# Fitting an antibody Fv to an acidic surface of a YebG family protein

This site on a gammaproteobacterial YebG family protein mixes two kinds of chemistry. Its helices carry glutamates right beside leucine and methionine side chains, while an adjoining loop alternates acidic and basic residues. An antibody has to cover the nonpolar surface while compensating any charges it takes out of water. All structures and binding changes described here come from computation, not measurement.

Target sequence: MAVVAVWKCDRDGAMFDNKKDAEEHDKMLELAANITALIERNVEGVSEEASEEIGLMLAKRREVLAKACKGKPEELLAAEEVSEQQEAETAEENVTPLAVNQ

Starting Fv: VH: QVQLVQSGAEVKKPGSSVKVSCKASGYNIVFYLTEWVRQAPGQGLEWMGIIFPFGDLIDYNQRFKGRVTITADESTSTAYMELSSLRSEDTAVYYCARSMVLIKENMPLWGQGTLVTVSS VL: DIVMTQTPLSLSVTPGQPASISCRSSQSLLSDDGYTLLHWYLQKPGQSPQLLIYEASNRASGVPDRFSGSGSGTDFTLKISRVEAEDVGVYYCMQTIQYPYTFGQGTKLEIK

Predicted structure:
Amino acid sequence: MAVVAVWKCDRDGAMFDNKKDAEEHDKMLELAANITALIERNVEGVSEEASEEIGLMLAKRREVLAKACKGKPEELLAAEEVSEQQEAETAEENVTPLAVNQ
Amino acid sequence: QVQLVQSGAEVKKPGSSVKVSCKASGYNIVFYLTEWVRQAPGQGLEWMGIIFPFGDLIDYNQRFKGRVTITADESTSTAYMELSSLRSEDTAVYYCARSMVLIKENMPLWGQGTLVTVSS
Amino acid sequence: DIVMTQTPLSLSVTPGQPASISCRSSQSLLSDDGYTLLHWYLQKPGQSPQLLIYEASNRASGVPDRFSGSGSGTDFTLKISRVEAEDVGVYYCMQTIQYPYTFGQGTKLEIK
């Protein structure tokens, strides 16, 4: 009989069968919490709901955002299709980064 | 004006199914935890399950897992709980409630409840 | 499943007097991140439950400061410093450290 370890995320209840995936998920949610806190500290008139949604949305897209910072800012708005393409492209890791020699 | 509004009371026969709706107003249901809790007449609270669309999370109390289906419809901002193979013991008020992920208040917002009566 | 045991199951209090409700869990409710995942709810007659206390000791928005929560590990207490007529109802503790989430059996508070 094998012992199966399961990790539960305290914030959203997500379950993982390995610690690395749970830790990466925790890191994403911590970034979301910090984005939310930054907005609440510095921007008046934003509801708790709006701050939560912005924090979660940006944290989930953090890699798209990081690439947009290095490349062209408008790439952030090419949202779902660019995110999927960038994930596949990053997994191949065989092309010159888009921002190079621009 | 954040609120949860549930569908109306239902009377069901044993062996049938019921689907209770929970409409979220004032927020996007995708980004929040929606939980289902029931209360049989004169009894305590019993947790049934949870859905979090943003995180692709759904989990059920094992007591109900074979009979409960929880879903969410982003386009209408509405969560649903369906309970199948109804028995008289399933007569209860069914509540939906919202939890936030990043702000740790647990179920600060509840629907008004939906009475489901199962009788022959 | 984590068993949540409340005492007393029923409580009759003279208005203006304090009240105390105990909740004990069958396992520790302290998460790896240092949060105590124990919550308190009040269900007034004919109403949906309402959140009073989250994470053992934090009052929810709009909850009067006469309500306070304390405890850690497996033993928790909800206190009402001065009971008012509007406090009548059933009080539940709940754990969210592991699935399935579970409630205590409830403590009914009545005015004497």

Numbering runs sequentially along each chain and follows no antibody scheme. Antibody residues are marked heavy or light, and all others belong to the target. At the start, heavy CDR-H1 lies along the target helix bearing Glu49 and Glu53. CDR-H2 and CDR-H3 reach both that helix and the loop around Asp12, and the light chain meets the stretch from Lys8 to Met15.

## 1. Heavy Gly55→Val

Heavy Gly55→Val appears beneficial to predicted binding. The glycine, in CDR-H2, has no lasting contact, whereas valine rests against target His25. Its neighbours adjust too: heavy Phe54 trades target Met57 for Met28, and heavy Leu57 picks up Ala14. The gain probably reflects both the added nonpolar surface and this reseating of the loop. The variant becomes the current lead.

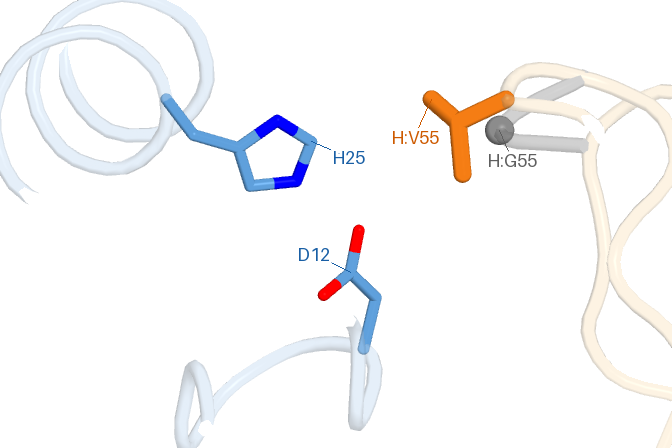
Heavy Gly55→Val near target Asp12 and His25, with the old side chain gray, the new one orange and target residues blue. In every panel, a dashed line is a polar contact in that particular model; the text goes by what most predictions agree on, which may be fewer bonds.

## 2. Heavy Phe31→Lys/Phe54→Met/Leu102→Asn

The lead is changed by heavy Phe31→Lys/Phe54→Met/Leu102→Asn, and what follows for predicted binding is severe impairment. The original residues, one from each heavy CDR, converge on target Leu56, with heavy Leu102 also covering Ala32 and Ala33. The variant cannot be placed reliably, so its contacts are unknown. Disruption of a shared hydrophobic patch is a reasonable reading, though no single mutation can be blamed.

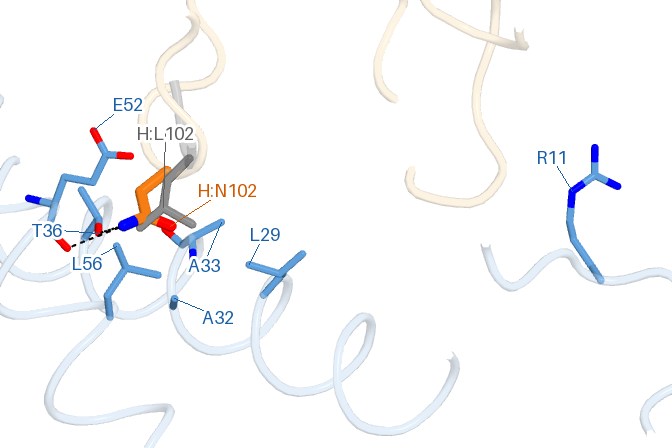
Heavy Leu102→Asn among target Arg11, Ala32, Ala33, Glu52 and Leu56.

## 3. Heavy Leu57→Arg

For heavy Leu57→Arg, the prediction is sharply reduced binding. This CDR-H2 leucine lies over target Gly13 and Ala14, and arginine keeps only Ala14. Farther away, heavy Val2 and Tyr27 leave target Glu49, and heavy Asn28 loses its backbone hydrogen bond to Glu53. A long, charged side chain may fit poorly enough against the strand to shift the whole heavy domain.

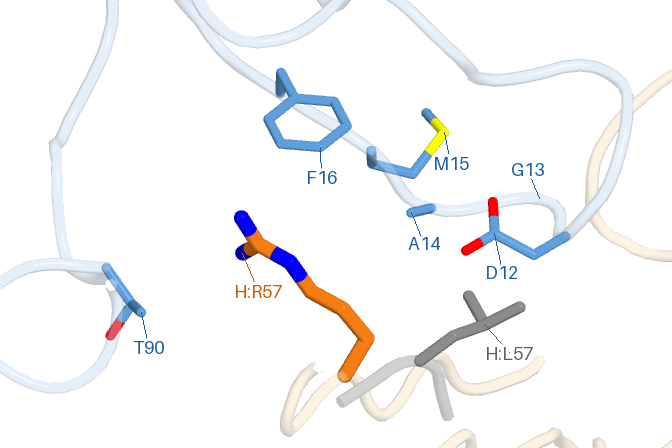
Heavy Leu57→Arg beside target Asp12, Gly13, Ala14 and Met15.

## 4. Heavy Leu57→Met

The heavy Leu57→Met variant is expected to bind on par with the current lead. Methionine covers target Gly13 and Ala14 just as leucine does. These small residues leave a shallow surface, which either nonpolar side chain seems able to lie across. The lead keeps leucine.

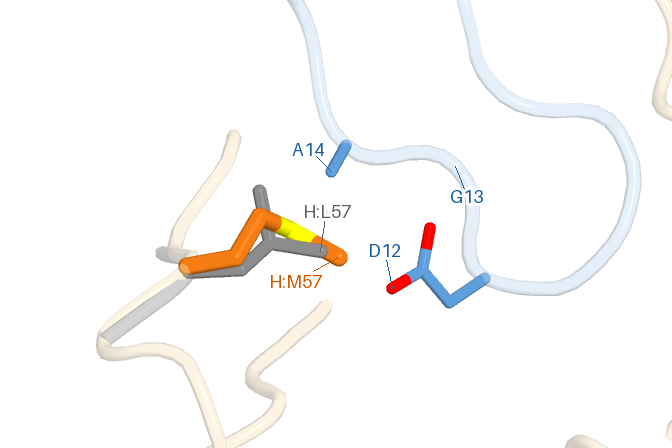
Heavy Leu57→Met beside target Asp12, Gly13 and Ala14.

## 5. Heavy Leu57→Asp

Heavy Leu57→Asp appears detrimental to modelled binding. Aspartate holds on to target Ala14 but loses Gly13, and heavy Val101 comes away from Asp12. Both charged replacements therefore give up Gly13 and fare worse, while methionine keeps it and does no harm. That suggests a preference for nonpolar character over a charge of either sign.

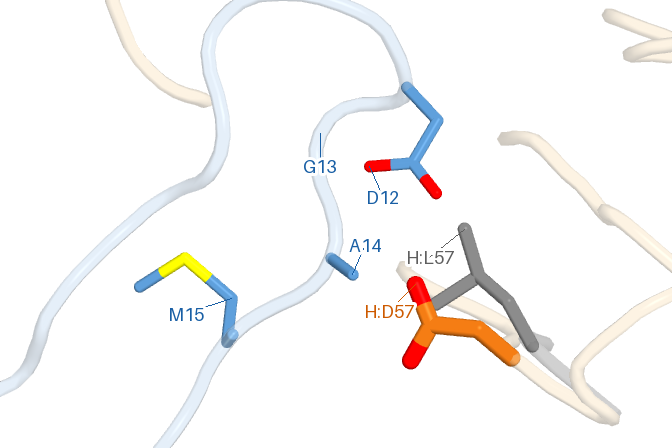
Heavy Leu57→Asp beside target Asp12, Gly13, Ala14 and Met15.

## 6. Light Tyr99→Glu

With light Tyr99→Glu, what follows for predicted binding is impairment. In the lead, this CDR-L3 tyrosine spreads over target Lys8, Gly13 and Met15 and hydrogen-bonds to the Gly13 backbone. Glutamate only grazes Gly13 and forms no salt bridge with Lys8, which also loses its packing with light Tyr101. The broad ring and its hydroxyl apparently offer something a carboxylate cannot, even with a lysine nearby.

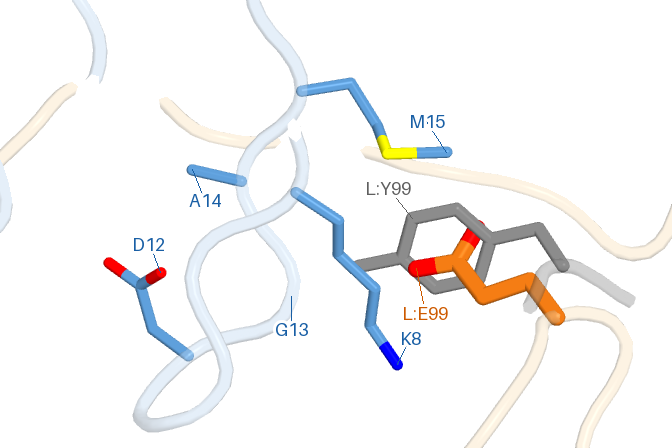
Light Tyr99→Glu with target Lys8, Gly13 and Met15.

## 7. Light Tyr35→Phe

Turning to light Tyr35→Phe, the prediction is essentially unchanged binding. This CDR-L1 position sits at the rim, where either ring only brushes target Asp10. The hydroxyl seems to contribute little to the interface, and tyrosine stays.

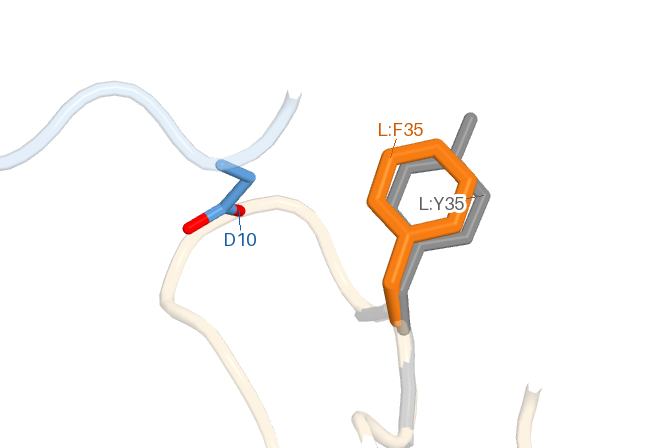
Light Tyr35→Phe near target Asp10, with the old binder superposed on the new pose.

## 8. Heavy Tyr32→Asn/Leu33→Phe/Val101→Trp

The heavy Tyr32→Asn/Leu33→Phe/Val101→Trp variant is expected to bind far more weakly than the current lead. Heavy Tyr32 normally lies among target Glu49, Glu52 and Glu53, hydrogen-bonding to Glu53 and the Glu49 backbone. Heavy Leu33 and Val101 both meet target Asp12, and the valine also reaches Arg11 and Leu29. No dependable arrangement emerges for the variant. Losing the tyrosine, crowding the target loop with larger rings, or both could be responsible.

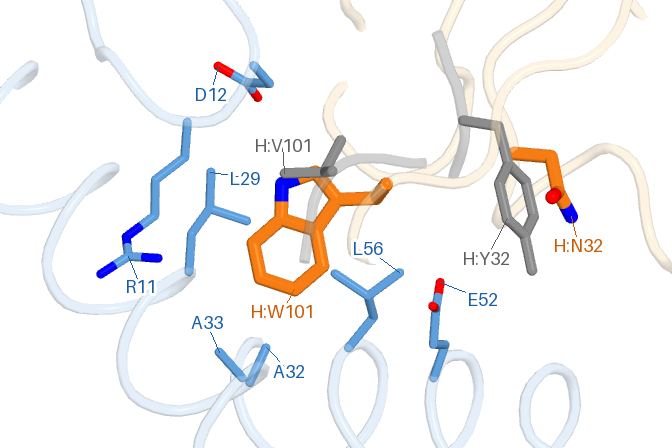
Heavy Tyr32→Asn/Val101→Trp with target Arg11, Asp12, Leu29 and Glu52.

## 9. Heavy Phe31→Tyr

Heavy Phe31→Tyr appears inconsequential for predicted binding. Either ring at this CDR-H1 position sits against target Glu53, Leu56 and Met57. The aromatic surface is preserved and the extra hydroxyl finds no hydrogen bond on the target, which plausibly explains the even result. Phenylalanine is retained.

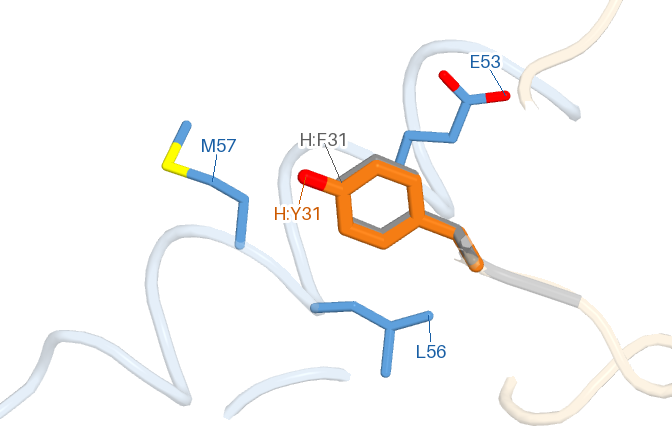
Heavy Phe31→Tyr with target Glu53, Leu56 and Met57.

## 10. Heavy Arg98→Asn

The lead is changed by heavy Arg98→Asn, and the computed consequence is a large loss of binding. The arginine, at the base of CDR-H3, forms a salt bridge with target Glu49. Asparagine is neutral and much shorter, and the variant has no well-defined position on the target. Since heavy Val2, Tyr27 and Tyr32 also surround that glutamate, the arginine may be compensating a partly buried charge.

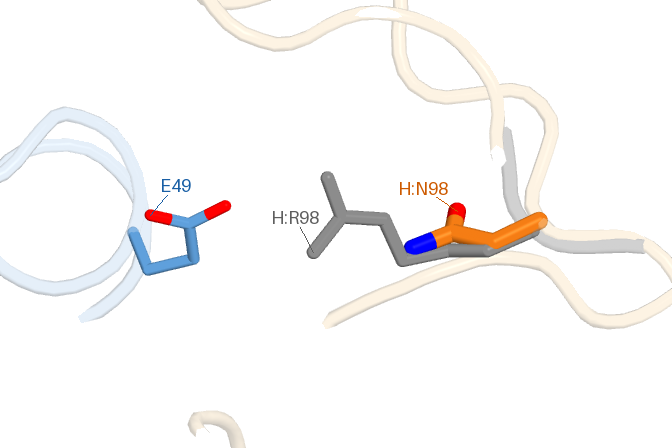
Heavy Arg98→Asn near target Glu49, with the variant superposed on the earlier design's pose.

## 11. Heavy Leu33→Arg/Met100→Asn/Leu102→Tyr

For heavy Leu33→Arg/Met100→Asn/Leu102→Tyr, the prediction is reduced binding. Yet each new side chain finds a hydrogen bond: heavy Arg33 to the target Arg11 backbone, heavy Asn100 to Glu52, and heavy Tyr102 to Thr36. Against that, the methionine's packing on Glu48 and Glu52 disappears, as do the backbone hydrogen bonds of heavy residues 101 and 102. The new polar contacts may not repay a less well seated CDR-H3, though the mutations cannot be judged separately.

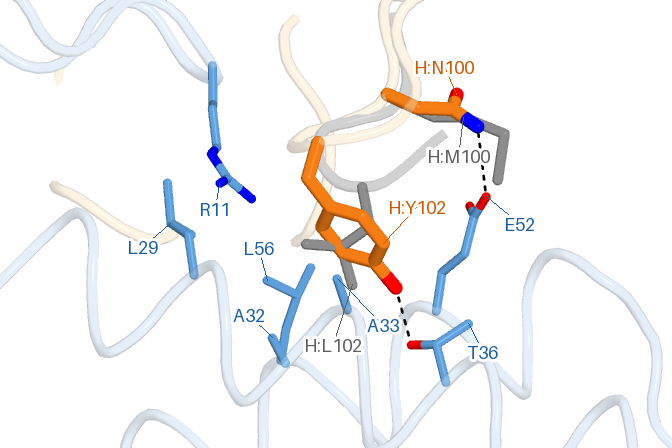
Heavy Met100→Asn/Leu102→Tyr with target Arg11, Thr36, Glu52 and Leu56.

## 12. Heavy Ile103→Thr

The heavy Ile103→Thr variant is expected to bind more strongly than the current lead. This CDR-H3 isoleucine leans on target Glu48 and makes a backbone hydrogen bond to Glu52, while threonine hardly reaches either. Heavy Val101 and Leu102 also lose their backbone bonds to target Glu52, and heavy Glu105 approaches the like-charged Glu48. The contacts do not explain this gain. Threonine joins heavy Val55 in the lead.

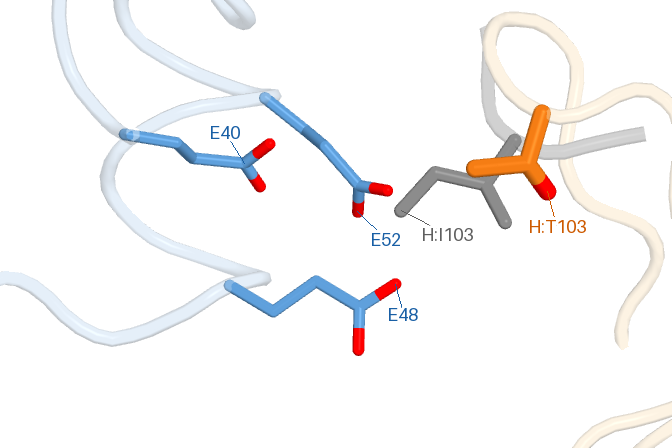
Heavy Ile103→Thr with target Glu40, Glu48 and Glu52.

## 13. Heavy Phe54→Trp

Heavy Phe54→Trp appears detrimental to computed binding. Both rings at this CDR-H2 position contact target Leu56 and Lys60, and the backbone hydrogen bond to Lys60 survives. Tryptophan adds a hydrogen bond to the Leu56 backbone but exchanges Met28 for Met57. The smaller phenyl ring may simply fit better between the helices, and it stays in the lead.

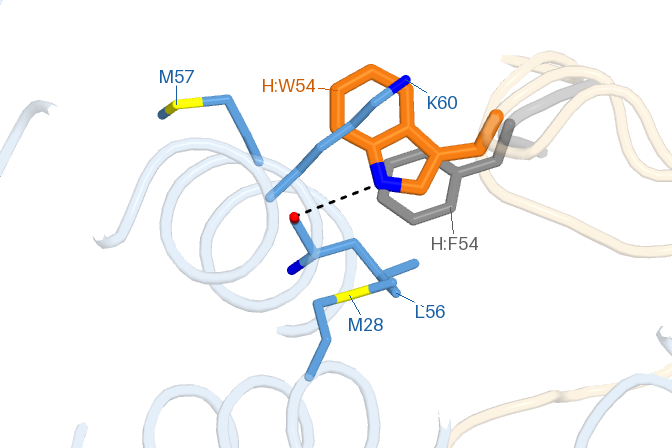
Heavy Phe54→Trp with target Met28, Leu56, Met57 and Lys60.

## 14. Heavy Arg98→Asn alongside heavy Thr103

Heavy Arg98→Asn is now made in the threonine-bearing lead, and what follows for predicted binding is again severe impairment. The arginine's salt bridge to target Glu49 is removed, and the complex cannot be modelled with confidence. The same result in both backgrounds strengthens the inference that this charge pair anchors the interface.

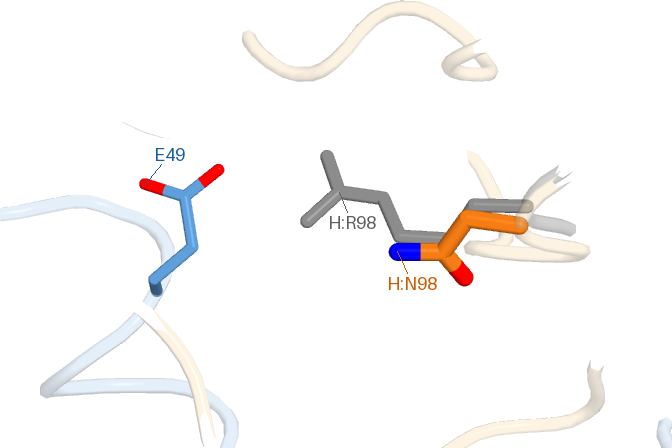
Heavy Arg98→Asn and target Glu49, with the variant overlaid on the earlier design's pose.

## 15. Heavy Thr103→His/heavy Lys104→Arg/light Asp33→Lys

For heavy Thr103→His/heavy Lys104→Arg/light Asp33→Lys, the prediction is enhanced binding. Where threonine made only glancing contact, heavy His103 nestles among target Glu40, Glu48 and Glu52, hydrogen-bonding to Glu40 and Glu52. Heavy Arg104 remains against the like-charged target Arg11, as the lysine was, but adds a salt bridge to Asp10.

In CDR-L1, light Asp33 sat close to target Asp10 and Asp26. Lysine scarcely contacts either, so any benefit there is probably relief of repulsion. All three changes suit an acidic surface, but their shares cannot be separated. They pass into the lead together.

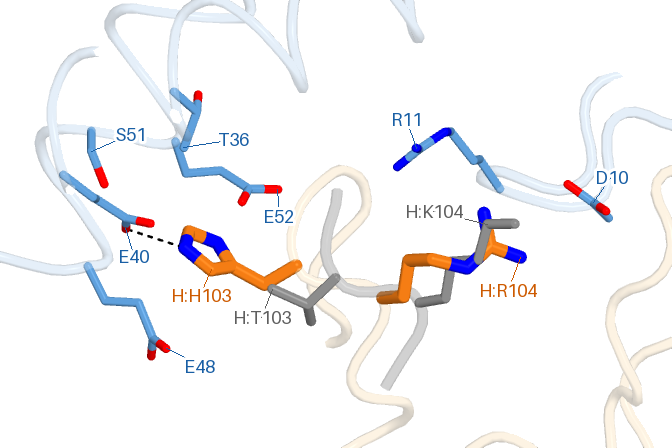
Heavy Thr103→His/Lys104→Arg with target Asp10, Arg11, Glu40, Glu48 and Glu52.

## 16. Light Ile97→Gln

The light Ile97→Gln variant is expected to bind about as well as the current lead. Neither side chain at this CDR-L3 position does more than skim target Lys8. That lysine loses its packing with light Tyr99 and its hydrogen bond to light Tyr101 at no evident cost, suggesting that these contacts are secondary. Isoleucine is kept.

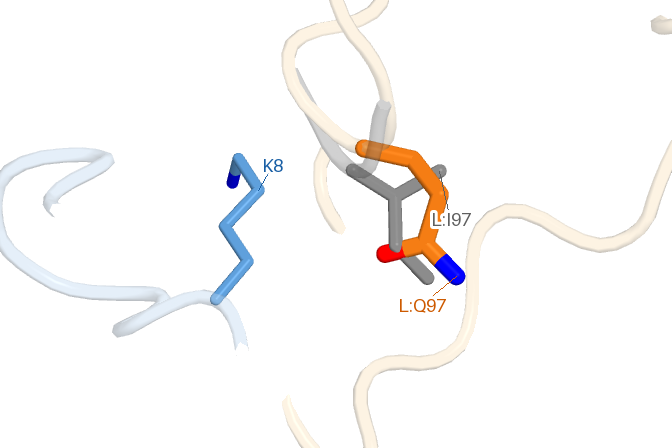
Light Ile97→Gln near target Lys8.

## What the target wants from a binder

The best design overall is variant 15, which is predicted to bind far better than the start. It carries heavy Gly55→Val/Ile103→His/Lys104→Arg and light Asp33→Lys.

Final Fv: VH: QVQLVQSGAEVKKPGSSVKVSCKASGYNIVFYLTEWVRQAPGQGLEWMGIIFPFVDLIDYNQRFKGRVTITADESTSTAYMELSSLRSEDTAVYYCARSMVLHRENMPLWGQGTLVTVSS VL: DIVMTQTPLSLSVTPGQPASISCRSSQSLLSDKGYTLLHWYLQKPGQSPQLLIYEASNRASGVPDRFSGSGSGTDFTLKISRVEAEDVGVYYCMQTIQYPYTFGQGTKLEIK

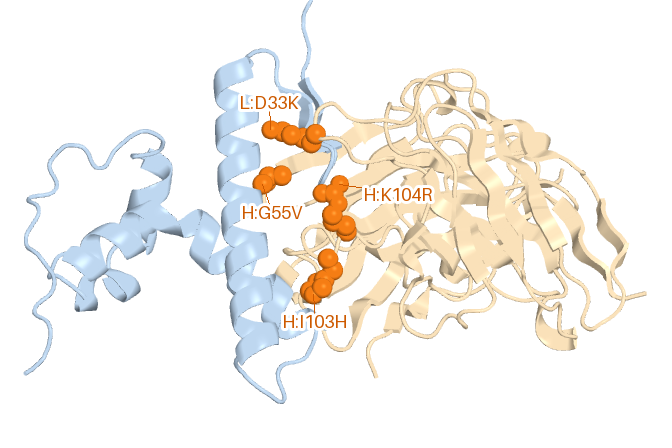
The whole final complex, with the target pale blue, the binder pale orange and side chains that differ from the start as orange spheres.

The predictions favor a nonpolar cluster around target Leu56, supplied by phenylalanine or tyrosine at heavy 31, phenylalanine at heavy 54 and leucine at heavy 102. Beside it, they favor valine at heavy 55 against target His25. The strand at Gly13 is best served by leucine or methionine at heavy 57 together with tyrosine at light 99.

Around these patches, they favor well-placed partners for the target's carboxylates. Heavy Arg98 opposite Glu49 has the clearest support. Heavy Tyr32, His103 and Arg104, and removal of the acid at light 33, fit the same theme, although their evidence comes from combined mutations. In the final model, the backbone of heavy 101 to 103 also holds target Glu52.

The predictions argue against a charge at heavy 57, glutamate at light 99, tryptophan at heavy 54 and loss of heavy Arg98. They also disfavor the combined replacements tried in the heavy chain's packed core, even where new hydrogen bonds form. Changes at the rim, at light 35 and 97, make little predicted difference.